Mutational analysis of a minibinder against AclJ

An arginine in a loop of the bacterial protein AclJ, ringed by polar side chains of the binder, is the most distinctive residue of this site. The binder is a helical protein of 92 residues. All structures and binding outcomes here are computed predictions, with no measurements behind them.

Target sequence: MSFSDGGSDEPRRSDPGGVVDSPLGFVAEHIRRYVESGGTETEVVDGLDMLLLTTRGRRSGKRRRTALVYGLDEEGRYVLVASNGGAPADPAWYLNLLADGEVELQVGPDRFVARARRATAEEKPRLWHLMTSLWPDYDTYRAKAPREIPLVVVEPLR

Starting binder: MSSLFGKKLSKEELKEFFKLMLDAYENDNFDKFSELLSYLSKYVYSGSFSKDDSEDAEEIVGFFWNFFSRGGYKKKDEFYKILSEMEDFFSK

Co-folded model of the target and the binder:
């Protein structure tokens, strides 16, 4: 008799196939190494942990995967900064998740589906403080960008 | 100068554009480089691409902007490789 019967509290696992990683070979290779190592071989940004975010392309419908620095809030939700390095345009992954908020995450070895949304105006000051405590350069990007930089909150779907 | 908005650039125009980016980089003219990268970003979002190409172009420009803003210009071999891949994509 099995000792495990699968709890309903587990995040729903994502489909592993059909993902577009990057048109840049250098980037696609780094993402593949993250996947194959279960997150132990990753592009580390000054000691910060990375996750893989898969969004549905808002024009093509293809599942597109990118690597991002993340934070964890007090409720265990993932926090992302749509800074695009201070660029004048919002990053593609952010625009994609605004069109379809059901996303996929890989955090280390764990892959699951999640719900992503823009942080509210009420949440943003606290979450911005969280993210600048991890990577102070977000303040520099905000100062350079000709737009308001969004924050994204991602919560696993059960 | 040809408008980057609402008009697809020719292969020759794109070659000259990337030559200007390379020249700016090699002369440490990072203000000019950032200006050119900003124009490329606007070109990408102008809607002149197919669905797949437009999303690929957005990924490319976004990645490179992040790479550059985080000091990627100091990693010359990687910088040249990525810039070359970008030019290859946009010149097709």
């Amino acid at each position: 008799m099995s000792f495990s019967d699968g709890g309903s509290d587990e995040p729903r696992r994502s489909d592993p196939g059909g993902v577009v990683d990057s048109p840049l070979g250098f980037v696609a290779e780094h993402i593949r190494r993250y996947v194959e190592s279960g997150g132990t071989e990753t592009e580390v940004v000054d000691g910060l942990d990375m996750l893989l975010l898969t969004t549905r392309g808002r024009r093509s419908g293809k599942r597109r995967r990118t690597a991002l620095v993340y934070g964890l809030d007090e409720e265990g939700r993932y926090v992302l900064v749509a800074s695009n390095g201070g660029a004048p345009a919002d990053p593609a992954w952010y625009l994609n998740l605004l069109a379809d908020g059901e996303v996929e995450l890989q955090v280390g070895p764990d892959r699951f589906v999640a719900r992503a949304r823009r942080a509210t105006a009420e949440e943003k000051p606290r979450l911005w403080h969280l993210m600048t405590s991890l990577w102070p350069d977000y303040d520099t990007y905000r100062a350079k960008a000709p737009r308001e930089i969004p924050l994204v909150v991602v919560e696993p779907l059960r | 100068m040809s408008s980057l908005f609402g008009k697809k650039l020719s292969k020759e125009e794109l070659k000259e554009f990337f030559k200007l980016m390379l020249d700016a980089y090699e002369n440490d003219n990072f203000d000019k480089f950032s200006e050119l990268l900003s124009y490329l970003s606007k070109y990408v979002y102008s809607g002149s691409f197919s669905k797949d190409d437009s999303e690929d172009a957005e990924e490319i420009v976004g990645f490179f902007w992040n790479f550059f803003s985080r000091g990627g210009y100091k990693k010359k071999d990687e910088f040249y490789k990525i810039l070359s891949e970008m030019e290859d994509f946009f010149s097709k």

That arginine, Arg59, forms a basic patch with target Arg58 and Arg64, facing Glu55, Asp56 and Glu58 on binder helix 3. The same helix meets the target's hydrophobic Pro23, Leu24, Phe26 and Val27, and joins helix 2 in covering the target stretch from Asn84 to Ala92. Each mutant is made from, and compared with, the best design so far, called the incumbent.

(1) E58D+F63T is predicted to impair binding. Both mutations shorten helix 3 side chains. Binder Asp58 still touches target Ala92 but lacks the glutamate's salt bridges to Arg58 and Arg59. Binder Thr63 keeps target Leu24 while giving up Phe26 and Val27, which the aromatic ring reaches. Either loss could explain the result.

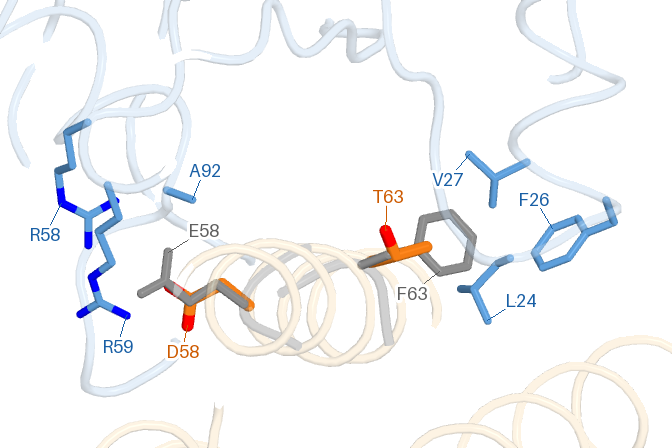
E58D+F63T, with old side chains in gray, new ones in orange, and target residues including Phe26, Val27, Arg58 and Arg59 in blue. The close-ups each come from a single predicted structure, whose polar contacts are dashed; the text goes by what most predictions agree on, which may be fewer bonds.

(2) With E58H+R70F, predicted binding is weaker. Binder His58 hydrogen-bonds to target Arg58 and the backbone of Asp90 and Ala92, but the salt bridges are gone. Further along helix 3, Phe70 settles against target Val45, Leu48, Val69, Trp135 and Tyr138, a region the arginine only grazes. The lost charge pairing may outweigh this added hydrophobic contact.

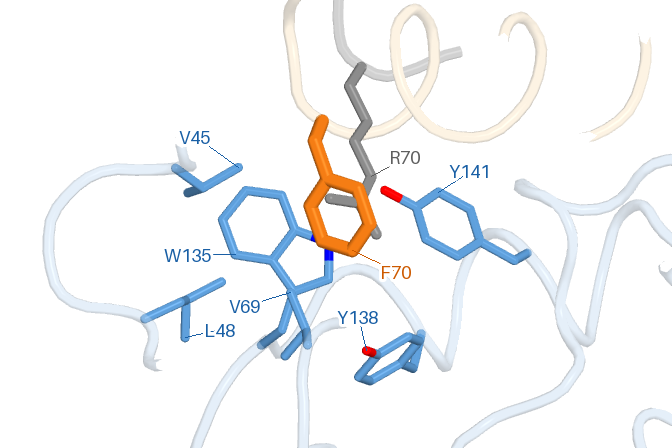
R70F with target Val45, Leu48, Val69, Trp135, Tyr138 and Tyr141.

(3) The mutant D56S+E59H underperforms in silico. On helix 3, Ser56 stays against target Pro23 but trades the salt bridge with Arg64 for a hydrogen bond. Binder His59 gains a hydrogen bond to target Ser22, while binder Asn66 loses its bond to target Asn84. Removing acidic groups beside a basic patch is a plausible cause.

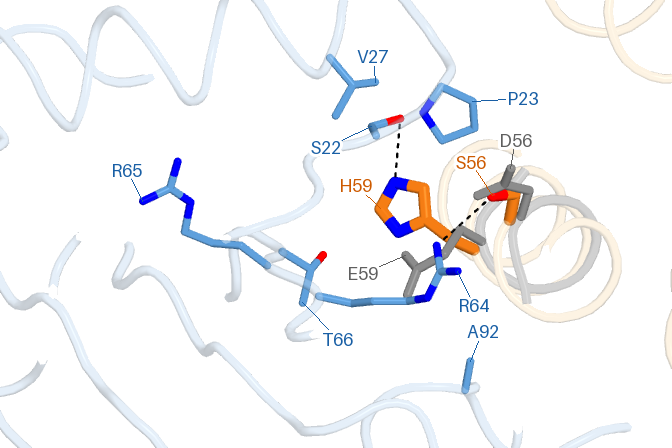
D56S+E59H with target residues including Ser22, Pro23 and Arg64.

(4) D56K+N66D leaves predicted binding about the same, and the starting design remains the incumbent. Binder Lys56 still rests on target Pro23 but cannot pair with Arg64. Binder Asp52 takes up that salt bridge, which may cushion the charge reversal. Binder Asp66, also on helix 3, keeps the hydrogen bond to the target's Gly85 backbone but loses contact with Asn84.

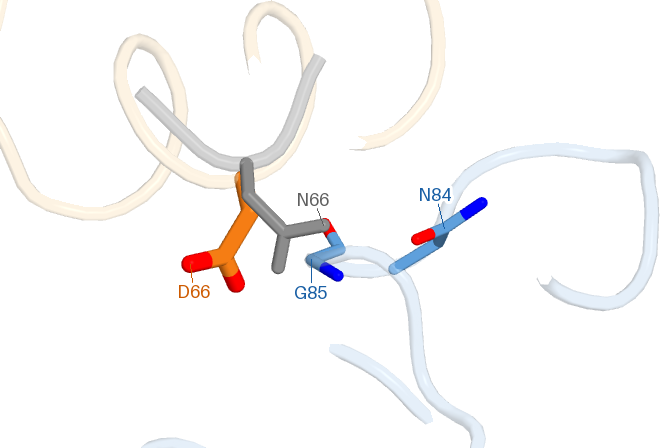
N66D with target Asn84 and Gly85.

(5) With S41Q+W65F, predicted binding is stronger, and this mutant becomes the incumbent. On helix 2, the serine scarcely reaches target Ala89, whereas the longer Gln41 lies against Pro88 and Ala89 and hydrogen-bonds to the Ala89 backbone. On helix 3, Phe65 keeps target Ala87 and Pro88 but forgoes the tryptophan's bond to the Gly85 backbone. An amide suits exposed loop backbone, although either mutation may supply the gain.

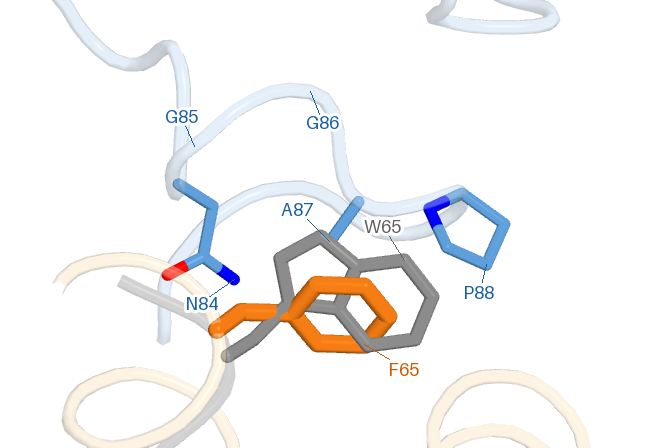
W65F with the target loop from Asn84 to Pro88.

(6) Q41L+F65W is expected to hurt binding. Binder Leu41 still covers target Pro88 and Ala89, but its side chain cannot hydrogen-bond. Binder Trp65 regains its bond to the target's Gly85 backbone, while binder Ser38 loses contact with target Pro88. The result suggests that nonpolar bulk at position 41, combined with tryptophan at 65, is no substitute for the incumbent's pair.

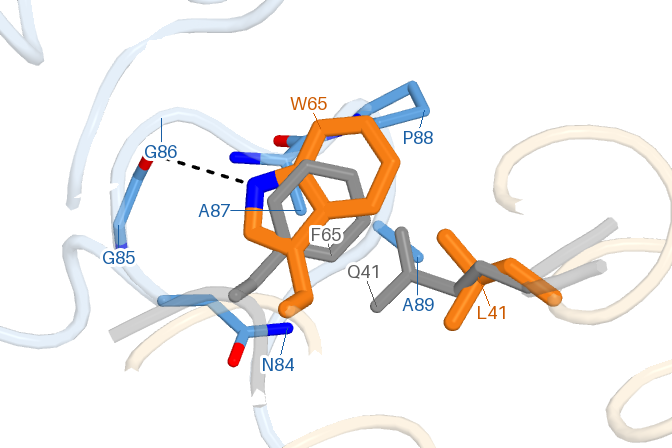
Q41L+F65W with the target loop from Asn84 to Ala89.

(7) E59D+S69A outperforms the incumbent in silico and is carried forward. Both helix 3 residues become smaller yet keep their partners: Asp59 pairs with target Arg64, and Ala69 sits against target Gly85 and Tyr141. On helix 4, Met86 and Phe89 gain contact with target Leu24 and Pro23, respectively, while binder Asp52 loses its salt bridge to target Lys62. A small shift in seating is possible, but the local contacts do not explain the gain.

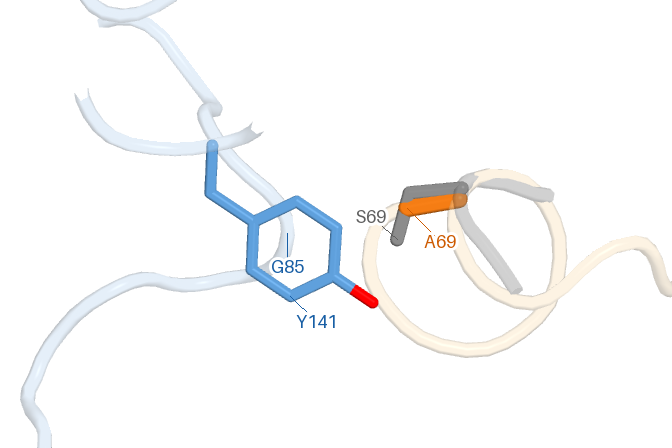
S69A with target Gly85 and Tyr141.

(8) Predicted binding is far weaker for Y45M+I60R. On helix 2, Tyr45 lies on target Ala89 and hydrogen-bonds to the backbone of Asp90 and Ala92. Methionine exchanges these for contact with Ala92 and a main-chain bond to Arg59. On helix 3, Arg60 bonds to the target's Pro23 backbone but brings a charge against nonpolar Pro23 and Leu24. Binder Glu78 and Glu85 also lose contacts nearby, so both mutations may contribute.

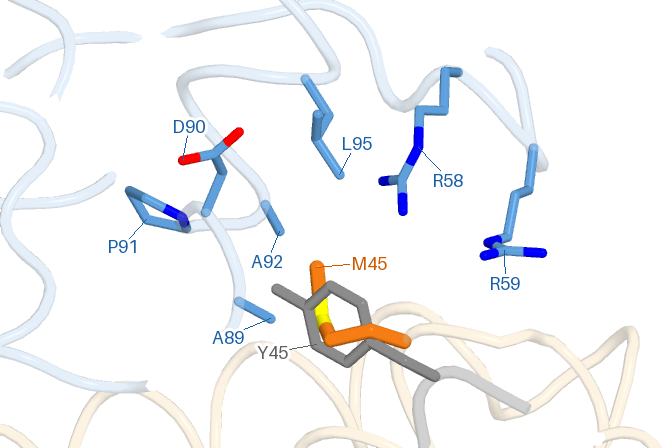
Y45M with target residues including Arg59, Ala89, Asp90 and Ala92.

(9) A69Y+E85L is predicted to impair binding. Despite its size, binder Tyr69 keeps only target Gly85 and loses Tyr141. On helix 4, Leu85 touches target Leu24 and Phe26 but cannot reproduce the glutamate's hydrogen bonds to the backbone of Gly25 and Phe26. Those residues begin a target helix, where free backbone NH groups generally favor a carboxylate, which may account for part of the loss.

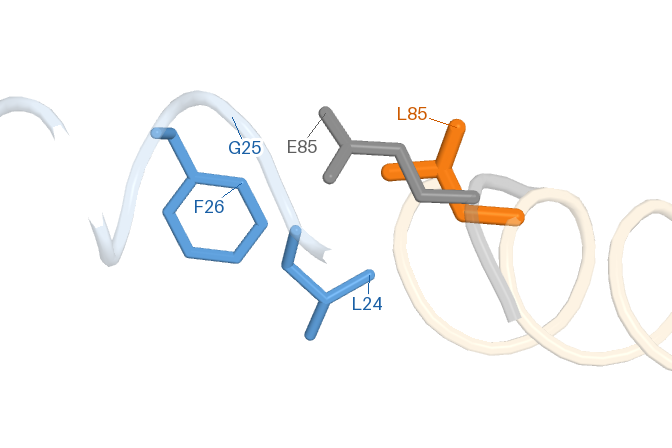
E85L with target Leu24, Gly25 and Phe26.

(10) F5L+G71R performs about as well as the incumbent in silico and is not kept. Both positions lie in binder loops, and neither phenylalanine nor leucine at position 5 has lasting contact with the target. Binder Arg71 adds a salt bridge to target Asp137, which glycine does not reach. Such a peripheral pair may be too exposed to water to contribute much.

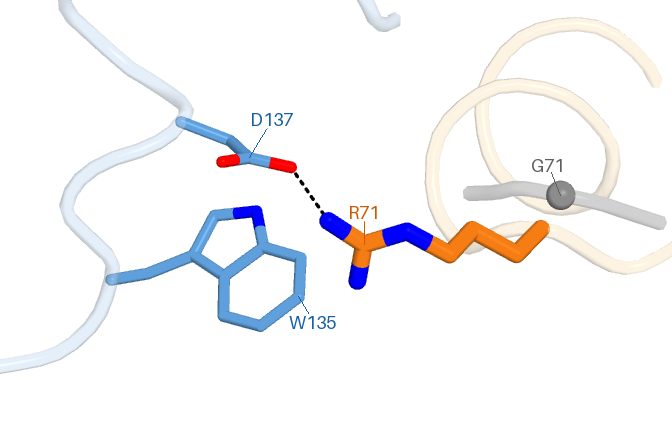
G71R with target Trp135 and Asp137.

(11) Y45A+N66M is expected to hurt binding. Binder Ala45 is too short to maintain any of the tyrosine's contacts with target Ala89, Asp90 and Ala92. Binder Met66 merely brushes target Asn84 and Gly85, to which asparagine hydrogen-bonds. Both mutations remove polar links to the same target stretch, and their shares in the outcome cannot be separated.

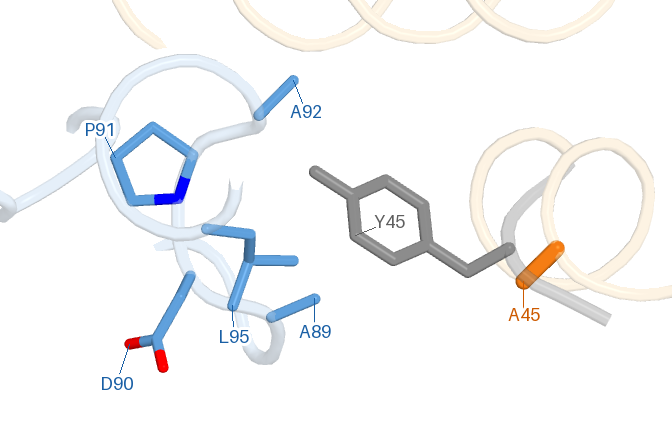
Y45A with target Ala89, Asp90, Pro91, Ala92 and Leu95.

(12) Predicted binding is essentially unchanged by S54K+F63H, so the incumbent stands. Binder Lys54 replaces a hydrogen bond to target Arg59 with a contact that brings like charges together. Binder His63 keeps target Val27, loses Phe26 and hydrogen-bonds to Thr66. Meanwhile, binder Asp59 moves from target Arg64 to Ser22 and Pro23. These gains and losses along helix 3 may roughly cancel.

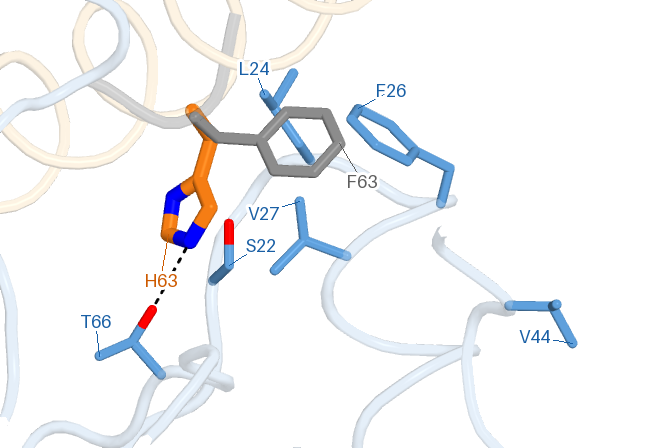
F63H with target residues including Phe26, Val27 and Thr66.

(13) S34Y+E78L is about neutral in silico and is not carried forward. On helix 2, Tyr34 spans a gap that serine does not, bonding to the target's Gly86 backbone and leaning on Lys144. On helix 4, Leu78 touches target Phe26 as the glutamate does. The contacts do not explain why the added interactions bring no predicted benefit.

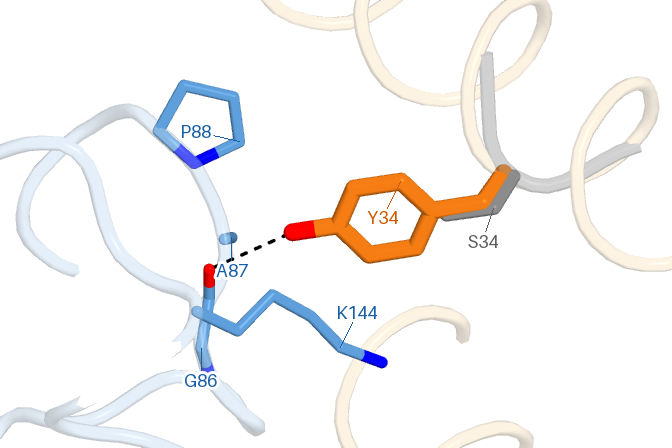
S34Y with target Gly86, Ala87, Pro88 and Lys144.

(14) Y45H+G62F is predicted to impair binding severely. Binder His45 only skims target Ala89 and loses the hydrogen bonds to the Asp90 and Ala92 backbone. On helix 3, Phe62 presses against target Leu68, Asn84, Pro91 and Trp93, where glycine makes almost no contact. Because the Ala45 mutant also loses the tyrosine's contacts yet suffers less, crowding by the new phenyl ring may add to the penalty.

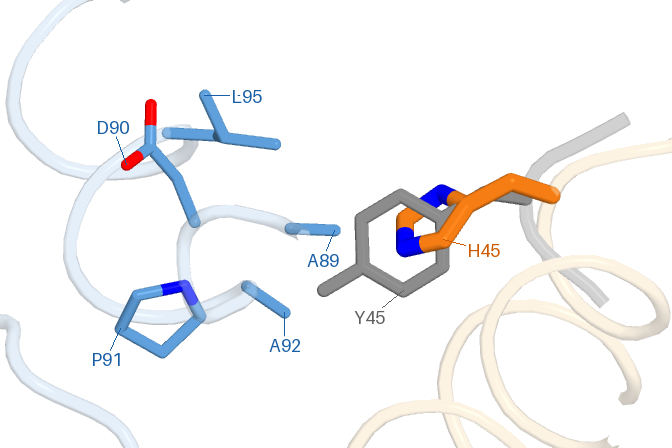
Y45H with target Ala89, Asp90, Pro91, Ala92 and Leu95.

(15) Q41M+E58D underperforms in silico by a wide margin. Binder Met41 touches target Ala87 and Ala89 but loses Pro88 and the bond to the Ala89 backbone. Nearby, binder Tyr45 loses its bond to target Asp90. Binder Asp58 here retains the salt bridges to target Arg58 and Arg59. The contacts therefore point toward position 41, though the shorter acid, also present in mutant 1, may share the cost.

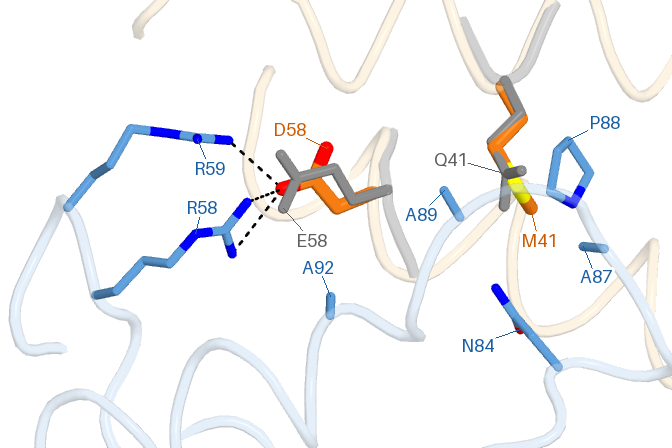
Q41M+E58D with target residues including Arg58, Arg59, Pro88 and Ala89.

The best design overall is mutant 7, which carries S41Q+E59D+W65F+S69A. Its predicted binding is far stronger than that of the starting design, and its interface is modelled with confidence.

Final binder: MSSLFGKKLSKEELKEFFKLMLDAYENDNFDKFSELLSYLQKYVYSGSFSKDDSEDAEDIVGFFFNFFARGGYKKKDEFYKILSEMEDFFSK

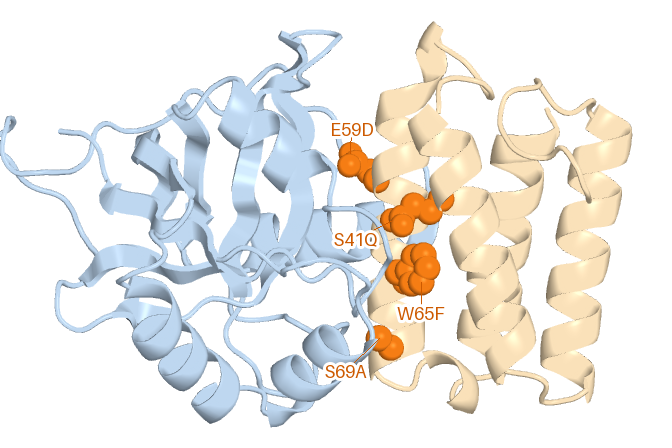
The final complex, with the target in pale blue, the binder in pale orange, and side chains that differ from the start as orange spheres.

Against the target's Arg58, Arg59 and Arg64, the predictions favor an acidic face on helix 3. Binder Glu55, never varied, bonds to the backbone of this basic loop and pairs with Arg64, supported by binder Asp56, Glu58 and Asp59. Every mutant that replaces Glu58 underperforms, whereas losing Asp56 is tolerated in a mutant where another acid takes over.

Along the target stretch from Asn84 to Ala92, the favored binder has side chains that reach and hydrogen-bond to backbone, notably Gln41 and Tyr45, together with aromatic Phe65 and small Ala69. Over target Pro23 to Val27, it places nonpolar Ile60, Phe63, Met86 and Phe89, with its Glu85 capping the target helix. Histidine at position 63 also appears to be tolerated.

Since all mutations come in pairs, these preferences are inferences. The predictions argue against removing the hydrogen-bonding groups at binder positions 41, 45 and 85, and more tentatively against a charge at 60 or a large ring at 62 or 69. They favor preserving the central polar contacts over adding outlying ones at 34, 70 or 71.